Designing a minibinder for a PTS EIIB type-2 domain

The target is a PTS EIIB type-2 domain-containing protein from the Terrabacteria group: MKRIIVACGSGVATSNVAAEKLRNLLREQGYHNVDVRAVDIKSLEAEAKVADLLVSITPYAIRDKELPIPSINGIPLLTGVGTADVIQQIKQILKL

The starting binder is a helical miniprotein of 63 residues: SMIRYYRRRIRRYRNSPRGNIRIIEDFYRDAERVLEEEPELEEAADEVFEEAAEALFAARRRQ

Predicted complex (target, then binder):
Amino acid sequence: MKRIIVACGSGVATSNVAAEKLRNLLREQGYHNVDVRAVDIKSLEAEAKVADLLVSITPYAIRDKELPIPSINGIPLLTGVGTADVIQQIKQILKL
Amino acid sequence: SMIRYYRRRIRRYRNSPRGNIRIIEDFYRDAERVLEEEPELEEAADEVFEEAAEALFAARRRQ
């Protein structure tokens, strides 16, 4: 099972929206063995130790962090523009 | 300041989903430049980004 965490900088409302969107998109393409979870920025370092990929909604709050997993830009999940590219990146990184 | 500029744009386009999408994309691009010059503005930039996201959600609820 692959684990994706979604994080934003100051609150969890936007990360929850993005996580739900991503979870639904992956399910629509038949990827049911992927766990998608929204996390707050204070928990990010701990959650990254047990996750496979970070989808970041905050481009600057993680700039200075050394995380043990790759990260990608999740803004398209909020805007609805460019979601296919986000899914393709996830599939490539996680080898789905 | 760039922070004040974006807060004004959010207020102006509060009822426009397309406008709010453009603001979010533009702010994401510009935030890198702001933080290179004044890293202490990270919290303010985060607040602007969240404000833009909330404006987008509110505008969509009205559509």

The site on the target includes a loop from Cys8 to Ser10, helical Thr14 and Val17, a stretch from Ile57 to Arg63, and a largely nonpolar patch around Ile75, Leu78, Thr79 and Val81. All structures and outcomes here are computed predictions, plausible but untested by experiment. Each design is made from, and compared with, the best so far, called the working design. Replacements are always in the binder.

Would changing glutamate 32 to methionine make binding weaker or stronger?

Result: Weaker, the prediction says. Position 32 lies in helix 2, but the binder cannot be placed reliably on the target with either residue, so no contacts explain the difference.

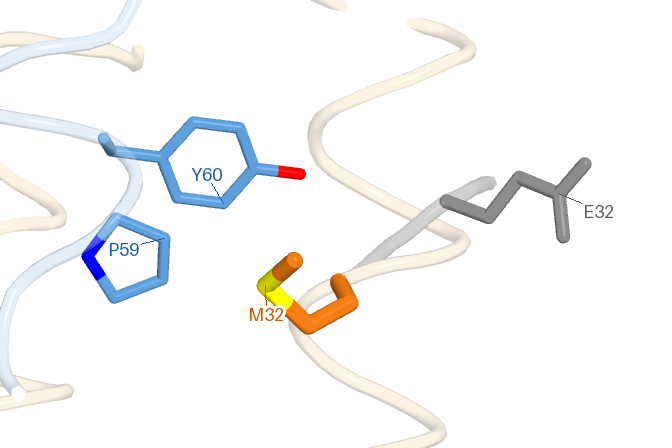
Glutamate 32 (gray) to methionine (orange) near target Pro59 and Tyr60 (blue), with the old binder overlaid on the new pose. Here and below, any dashes link polar atoms that lie close in one sampled model; the text goes by what most predictions agree on, which may be fewer bonds.

What's the verdict on alanine 53 to valine?

Result: Favourable, with better predicted binding. The binder now takes a definite position, with Val53 in helix 3 grazing target Thr14 and Leu78. A little more nonpolar bulk may help seat the helix. This becomes the working design.

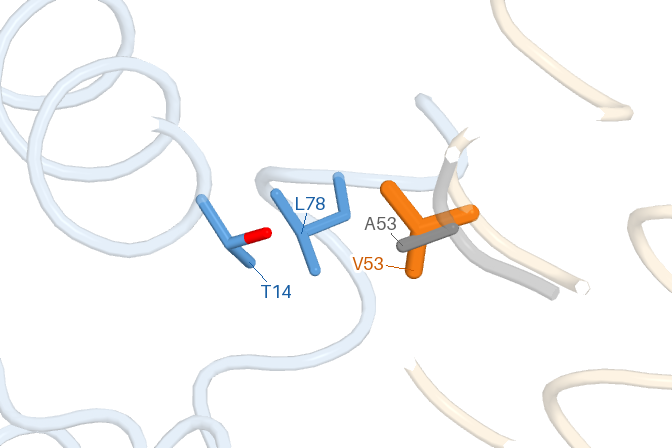
Alanine 53 to valine, with target Thr14 and Leu78.

What is the expected affinity change for glutamate 50 to proline?

Result: A large decrease. Glu50 lightly touches target Ser10 and Gly11, whereas the proline design has no dependable placement. Proline lacks a backbone amide hydrogen and probably distorts helix 3.

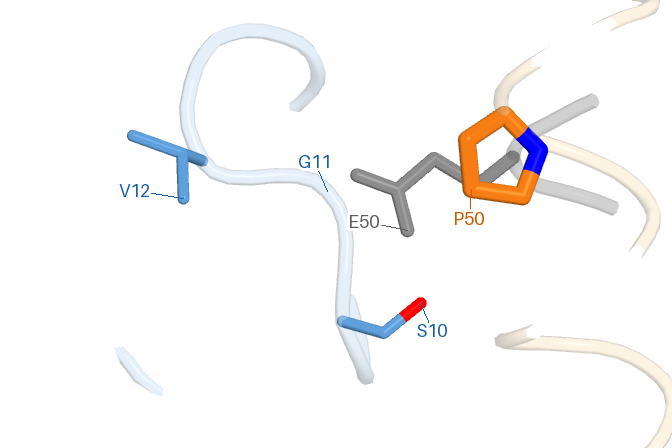
Glutamate 50 to proline, overlaid on the earlier pose beside target Ser10, Gly11 and Val12.

Is glutamate 50 to histidine, with valine 53 to tryptophan, an upgrade?

Result: No, it's a large predicted downgrade. Light contacts with target Ser10, Gly11, Thr14 and Leu78 give way to an uncertain pose. Tryptophan may be too bulky here, but either replacement could be responsible.

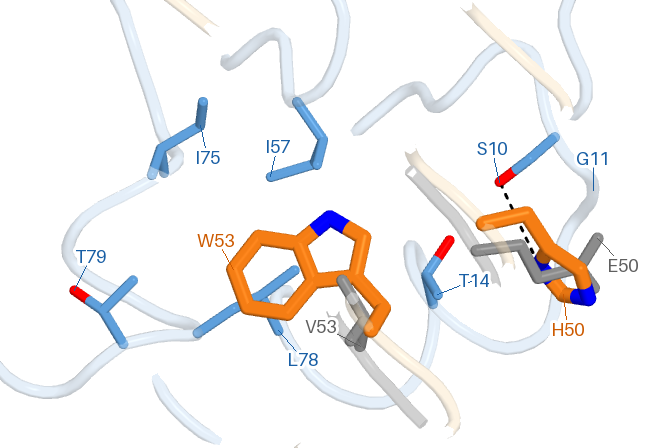
Glutamate 50 to histidine and valine 53 to tryptophan, near target Ser10, Thr14 and Leu78.

Assume a change of isoleucine 21 to leucine. Is binding predicted to drop?

Result: Yes, it's predicted to drop. Ile21 in helix 2 rests against target Thr79 and Val81, and with leucine the binder's position becomes unclear. The two residues are equal in size, so the branching of the side chain seems to matter.

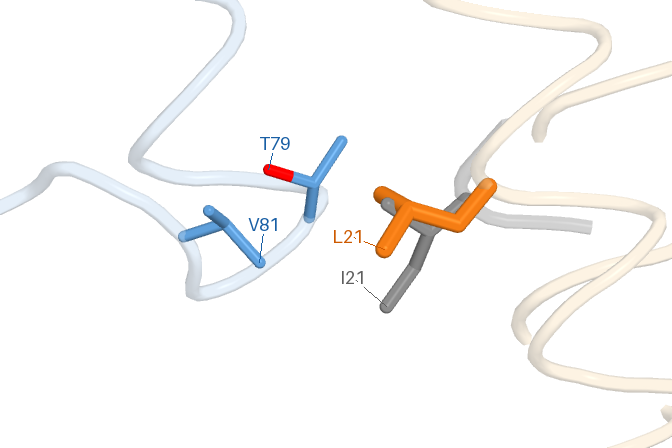
Isoleucine 21 to leucine, with target Thr79 and Val81.

Does tyrosine 28 to tryptophan, with glutamate 36 to glycine, gain affinity?

Result: No, predicted affinity is about unchanged. In helix 2, Tyr28 lies against target Thr58, Pro59, Asn73 and Ile75, and tryptophan also reaches Ser56 and Ile57. Position 36 grazes target Arg63 either way. Broader contact brings this pair no net benefit, and neither replacement is kept.

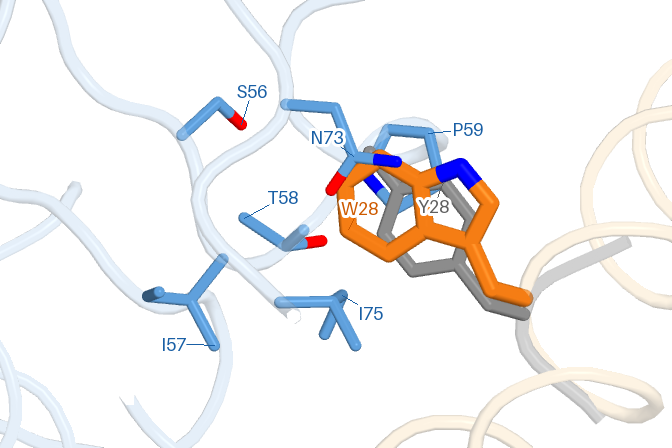
Tyrosine 28 to tryptophan, with target Ser56 through Pro59, Asn73 and Ile75.

Would glutamate 36 to alanine, with phenylalanine 49 to leucine, weaken or strengthen binding?

Result: Probably neither; the predictions are roughly equal. Position 36 still brushes target Arg63. In helix 3, Phe49 meets target Ile57, Ile75 and Leu78, while leucine keeps only Ile57. New packing by binder Glu42, Ala45 and Val53 against target Ala61, Tyr60 and Leu78, respectively, may compensate. The working design stands.

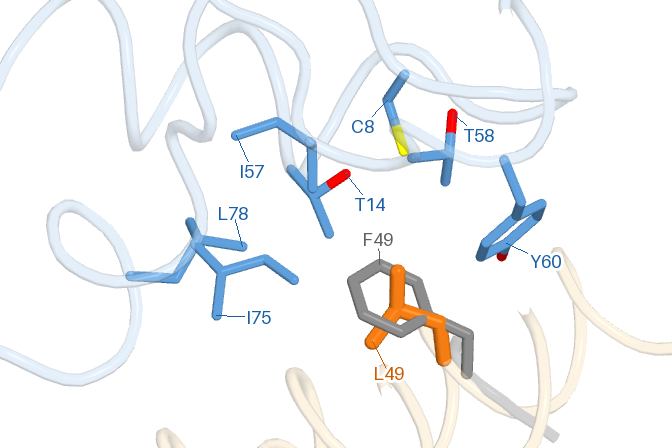
Phenylalanine 49 to leucine, near target Ile57, Ile75 and Leu78.

What's the verdict on isoleucine 24 to methionine plus phenylalanine 57 to leucine?

Result: Unfavourable, with weaker predicted binding. Binder Ile24 sits against target Ile75 and Thr79, and binder Phe57 against target Val17. With both nonpolar contacts altered, no trustworthy pose emerges, and the two effects cannot be separated.

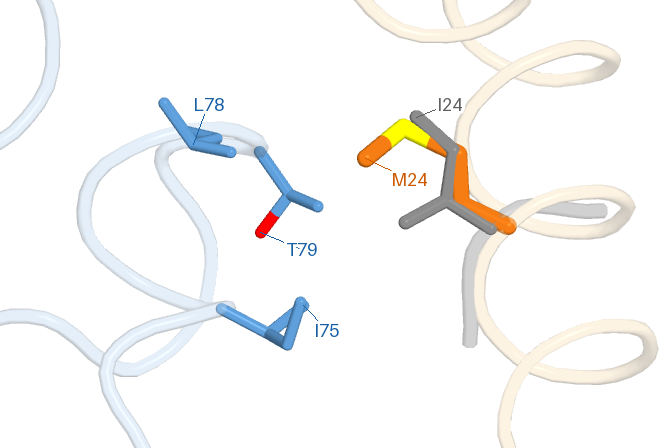
Isoleucine 24 to methionine, with target Ile75, Leu78 and Thr79.

What affinity change is expected for tyrosine 28 to serine?

Result: A large increase. Serine gives up the ring's packing against target Thr58, Pro59, Asn73 and Ile75, and only skims Pro59 and Ile75. Elsewhere, binder Glu32 now meets target Tyr60, while target Arg63 gains packing from binder Leu35 and a salt bridge from binder Glu42. Removing the ring plausibly lets the helices settle into a better fit. Ser28 joins Val53 in the working design.

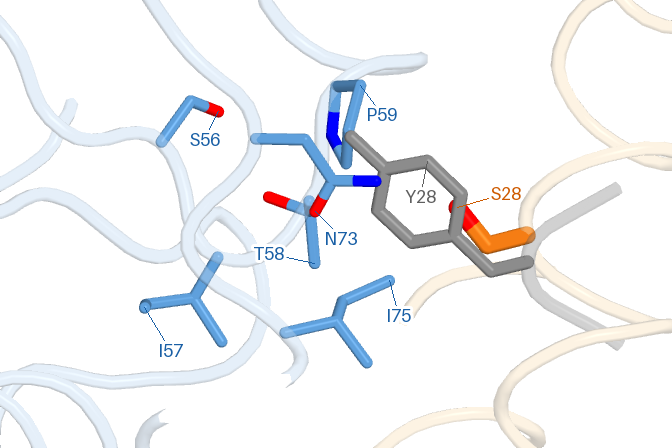
Tyrosine 28 to serine, near target Thr58, Pro59, Asn73 and Ile75.

Is aspartate 46 to phenylalanine an upgrade over the working design?

Result: No, it's a predicted downgrade. Asp46 in helix 3 lies against target Gly9 and Ser10 and hydrogen-bonds to Tyr60. Phenylalanine touches all three, plus Ala61, but cannot make that bond, and binder Ala45 loses contact with target Tyr60. Added packing apparently fails to cover these losses.

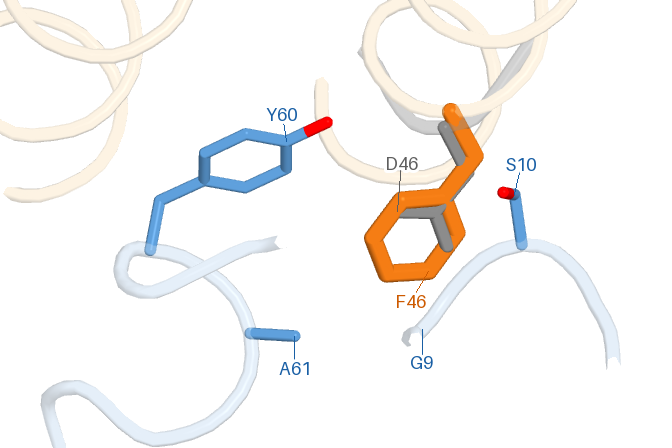
Aspartate 46 to phenylalanine, with target Gly9, Ser10, Tyr60 and Ala61.

Suppose the replacement is glutamate 50 to aspartate. Is binding predicted to drop?

Result: No, it's predicted to stay level. Glu50 now hydrogen-bonds to target Ser10 and Thr14. The shorter aspartate keeps the charge and the Ser10 bond, suggesting that the Thr14 bond is dispensable. The working design retains glutamate.

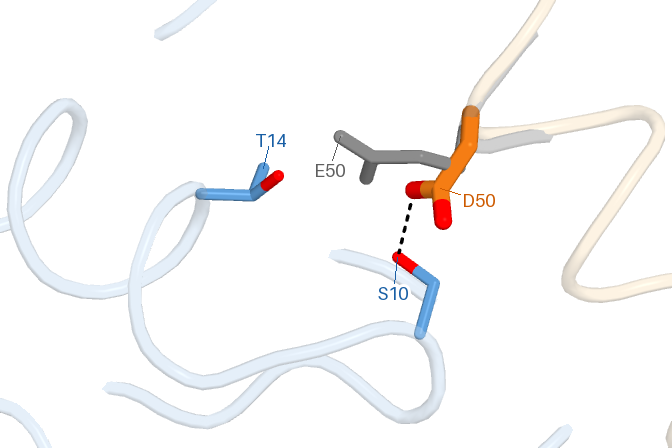
Glutamate 50 to aspartate, with target Ser10 and Thr14.

Is phenylalanine 57 to leucine a gain-of-affinity replacement?

Result: No, it reduces predicted affinity. The ring, late in helix 3, reaches target Val17, while leucine finds no lasting contact, presumably because it is shorter. Binder Ile24 also loses target Thr79, although binder Arg60 gains a hydrogen bond to the backbone of target Leu78.

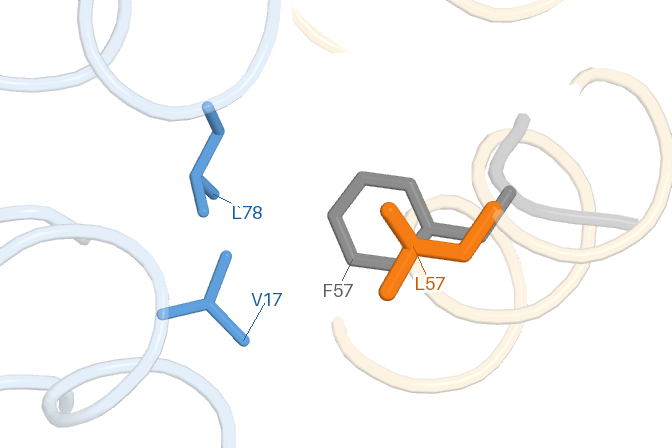
Phenylalanine 57 to leucine, with target Val17 and Leu78.

Would glutamate 32 to phenylalanine, with phenylalanine 49 to leucine, make binding weaker or stronger?

Result: Much weaker, as modelled. Position 32 keeps target Pro59 and Tyr60 and adds Arg63, which binder Leu35 stops touching. Phe49 covers target Cys8, Ile57, Thr58 and Leu78, whereas leucine reaches just Ile57 and Ile75. Since leucine is tolerated in an earlier pairing, the blame cannot simply be assigned to it.

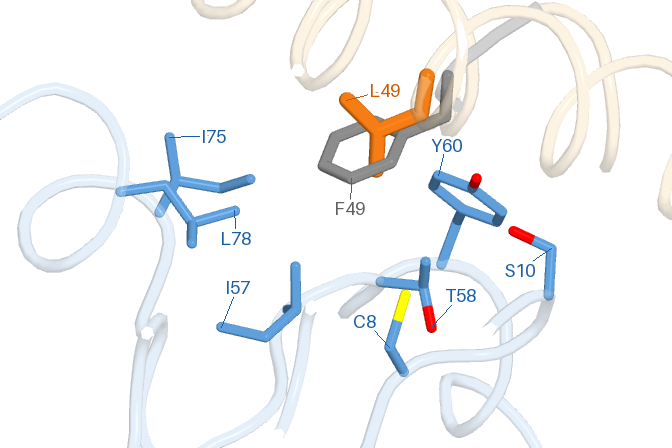
Phenylalanine 49 to leucine, near target Cys8, Ile57, Thr58, Ile75 and Leu78.

What's the verdict on glutamate 25 to aspartate plus phenylalanine 57 to valine?

Result: Unfavourable, with far weaker predicted binding. Position 25 trades a glancing contact with target Val81 for one with Ile75. Valine at 57, like leucine, loses target Val17. That fits a need for the ring's reach, though the aspartate may contribute too.

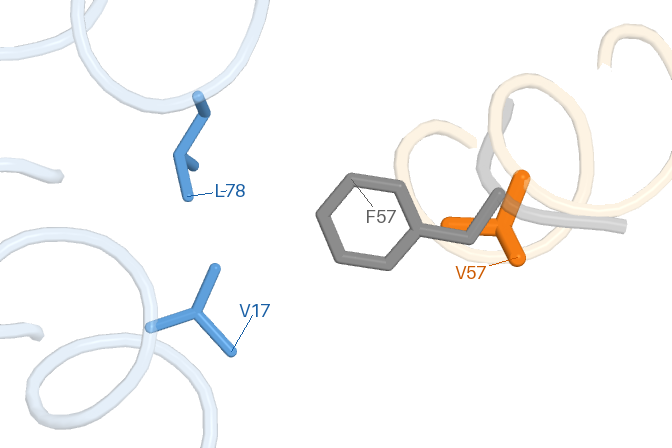
Phenylalanine 57 to valine, with target Val17 and Leu78.

What is the expected affinity change for arginine 33 to glutamate with glutamate 50 to aspartate?

Result: None to speak of. Position 33 has no persistent target contact with either charge. Asp50 again holds target Ser10 but not Thr14, and binder Leu56 picks up target Thr79. Neither replacement is carried forward.

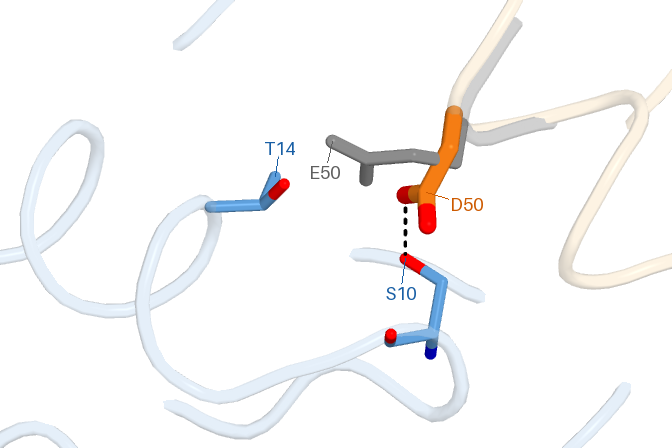
Glutamate 50 to aspartate, beside target Ser10 and Thr14.

Is proline 17 to valine, with glutamate 32 to methionine, an upgrade?

Result: Yes, it's a predicted upgrade. Binder position 17, in helix 2, makes no stable target contact before or after. Met32 keeps target Pro59 and Tyr60 and adds Arg63, while binder Arg60 gains a hydrogen bond to the backbone of target Leu78. A flexible nonpolar chain may suit the proline and tyrosine rings. Yet methionine alone fares worse in the starting binder, so the gain may depend on the earlier replacements or come from the new valine. Both enter the working design.

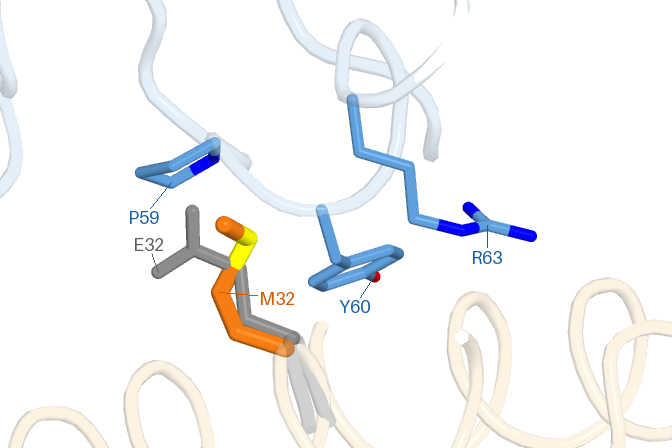
Glutamate 32 to methionine, with target Pro59, Tyr60 and Arg63.

Assume valine 34 to isoleucine and aspartate 46 to leucine. Is binding predicted to drop?

Result: Yes, it's predicted to drop sharply. Neither residue at 34 steadily engages the target. Asp46 touches target Ser10 and hydrogen-bonds to Tyr60, while leucine offers only packing, against Gly9, Thr58 and Tyr60. Binder Ala45 again loses target Tyr60. This echoes phenylalanine at 46, though the pair does not isolate the cause.

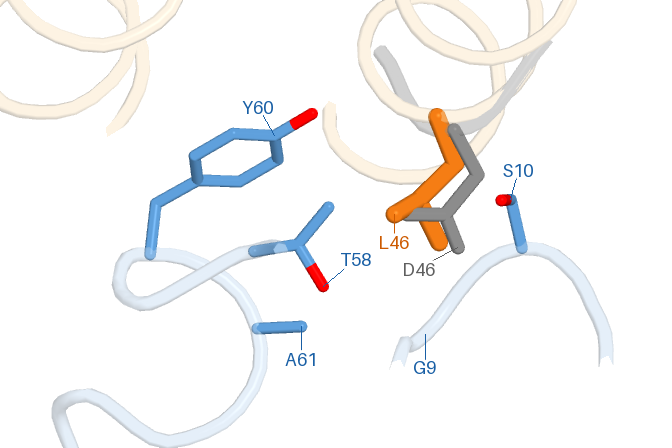
Aspartate 46 to leucine, near target Gly9, Ser10, Thr58 and Tyr60.

Is leucine 35 to aspartate a gain-of-affinity replacement?

Result: No, it greatly reduces predicted affinity. Leu35 in helix 2 leans on target Tyr60 and Arg63, but aspartate hardly reaches Arg63 despite their opposite charges. That arginine bonds to the binder backbone at 34 and 36 and loses its salt bridge with binder Glu42. Target Tyr60 loses its contact with binder Met32 and its bond to binder Asp46. The leucine appears to support this whole network.

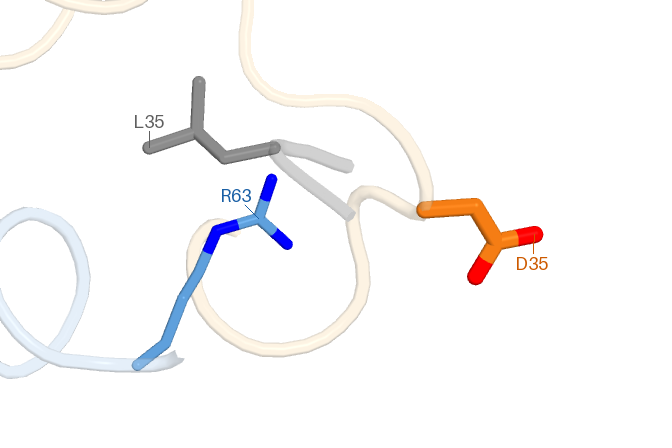
Leucine 35 to aspartate near target Arg63, with the old binder overlaid on the new pose.

Would aspartate 46 to serine make binding weaker or stronger?

Result: Much weaker, by prediction. Serine hydrogen-bonds to target Ser10 through both side chain and backbone, but the bond to target Tyr60 disappears, as does binder Ala45's packing there. All three replacements at 46 share these losses, which suggests that polarity alone is not enough.

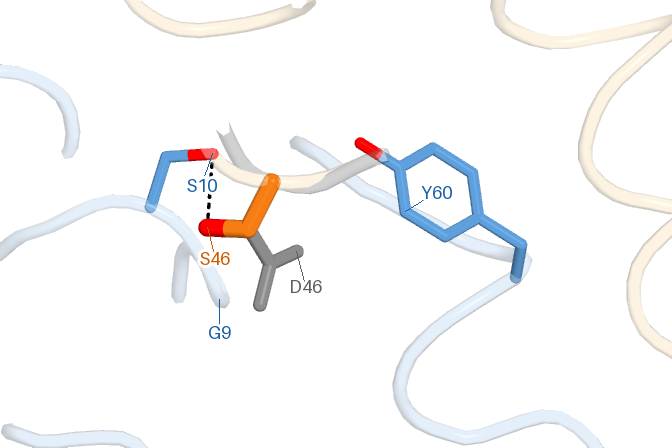
Aspartate 46 to serine, with target Gly9, Ser10 and Tyr60.

The best design overall carries proline 17 to valine, tyrosine 28 to serine, glutamate 32 to methionine and alanine 53 to valine. It is predicted to bind far better than the start, with a confidently modelled interface.

Its sequence is: SMIRYYRRRIRRYRNSVRGNIRIIEDFSRDAMRVLEEEPELEEAADEVFEEAVEALFAARRRQ

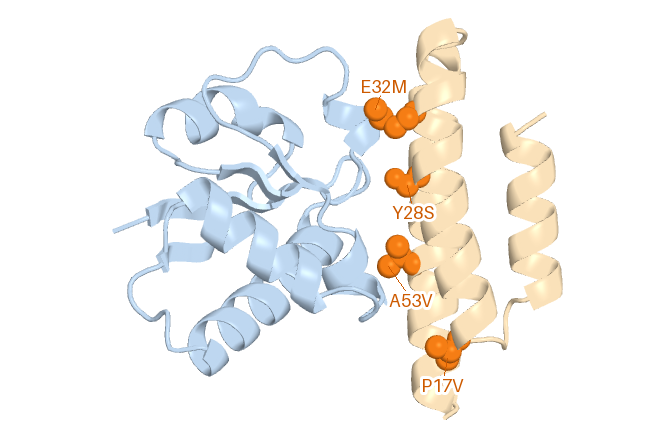
The final complex, with the target pale blue, the binder pale orange and side chains that differ from the start as orange spheres.

What does this target want from a binder?

The predictions favour nonpolar packing from two helices. Binder Ile21 meets target Thr79 and Val81, a modest valine at 53 meets target Leu78, and the ring of Phe57 reaches target Val17. Binder Phe49 covers target Cys8, Ile57, Thr58 and Leu78, though the case for a ring there is less clear. At 28, a small serine does far better than tyrosine, despite touching less.

Around target Tyr60 and Arg63, the favoured arrangement has nonpolar binder Ala31, Met32, Leu35 and Ala45, an aspartate at 46 to hydrogen-bond to the tyrosine, and a glutamate at 42 to pair with the arginine. Either acidic residue at 50 serves target Ser10, and binder Arg60 bonds to the backbone of target Leu78 and Thr79.

The predictions argue against proline at 50, leucine at 21, a smaller aliphatic residue at 57, aspartate at 35, and giving up the hydrogen bond from 46 to target Tyr60, even in return for more contact.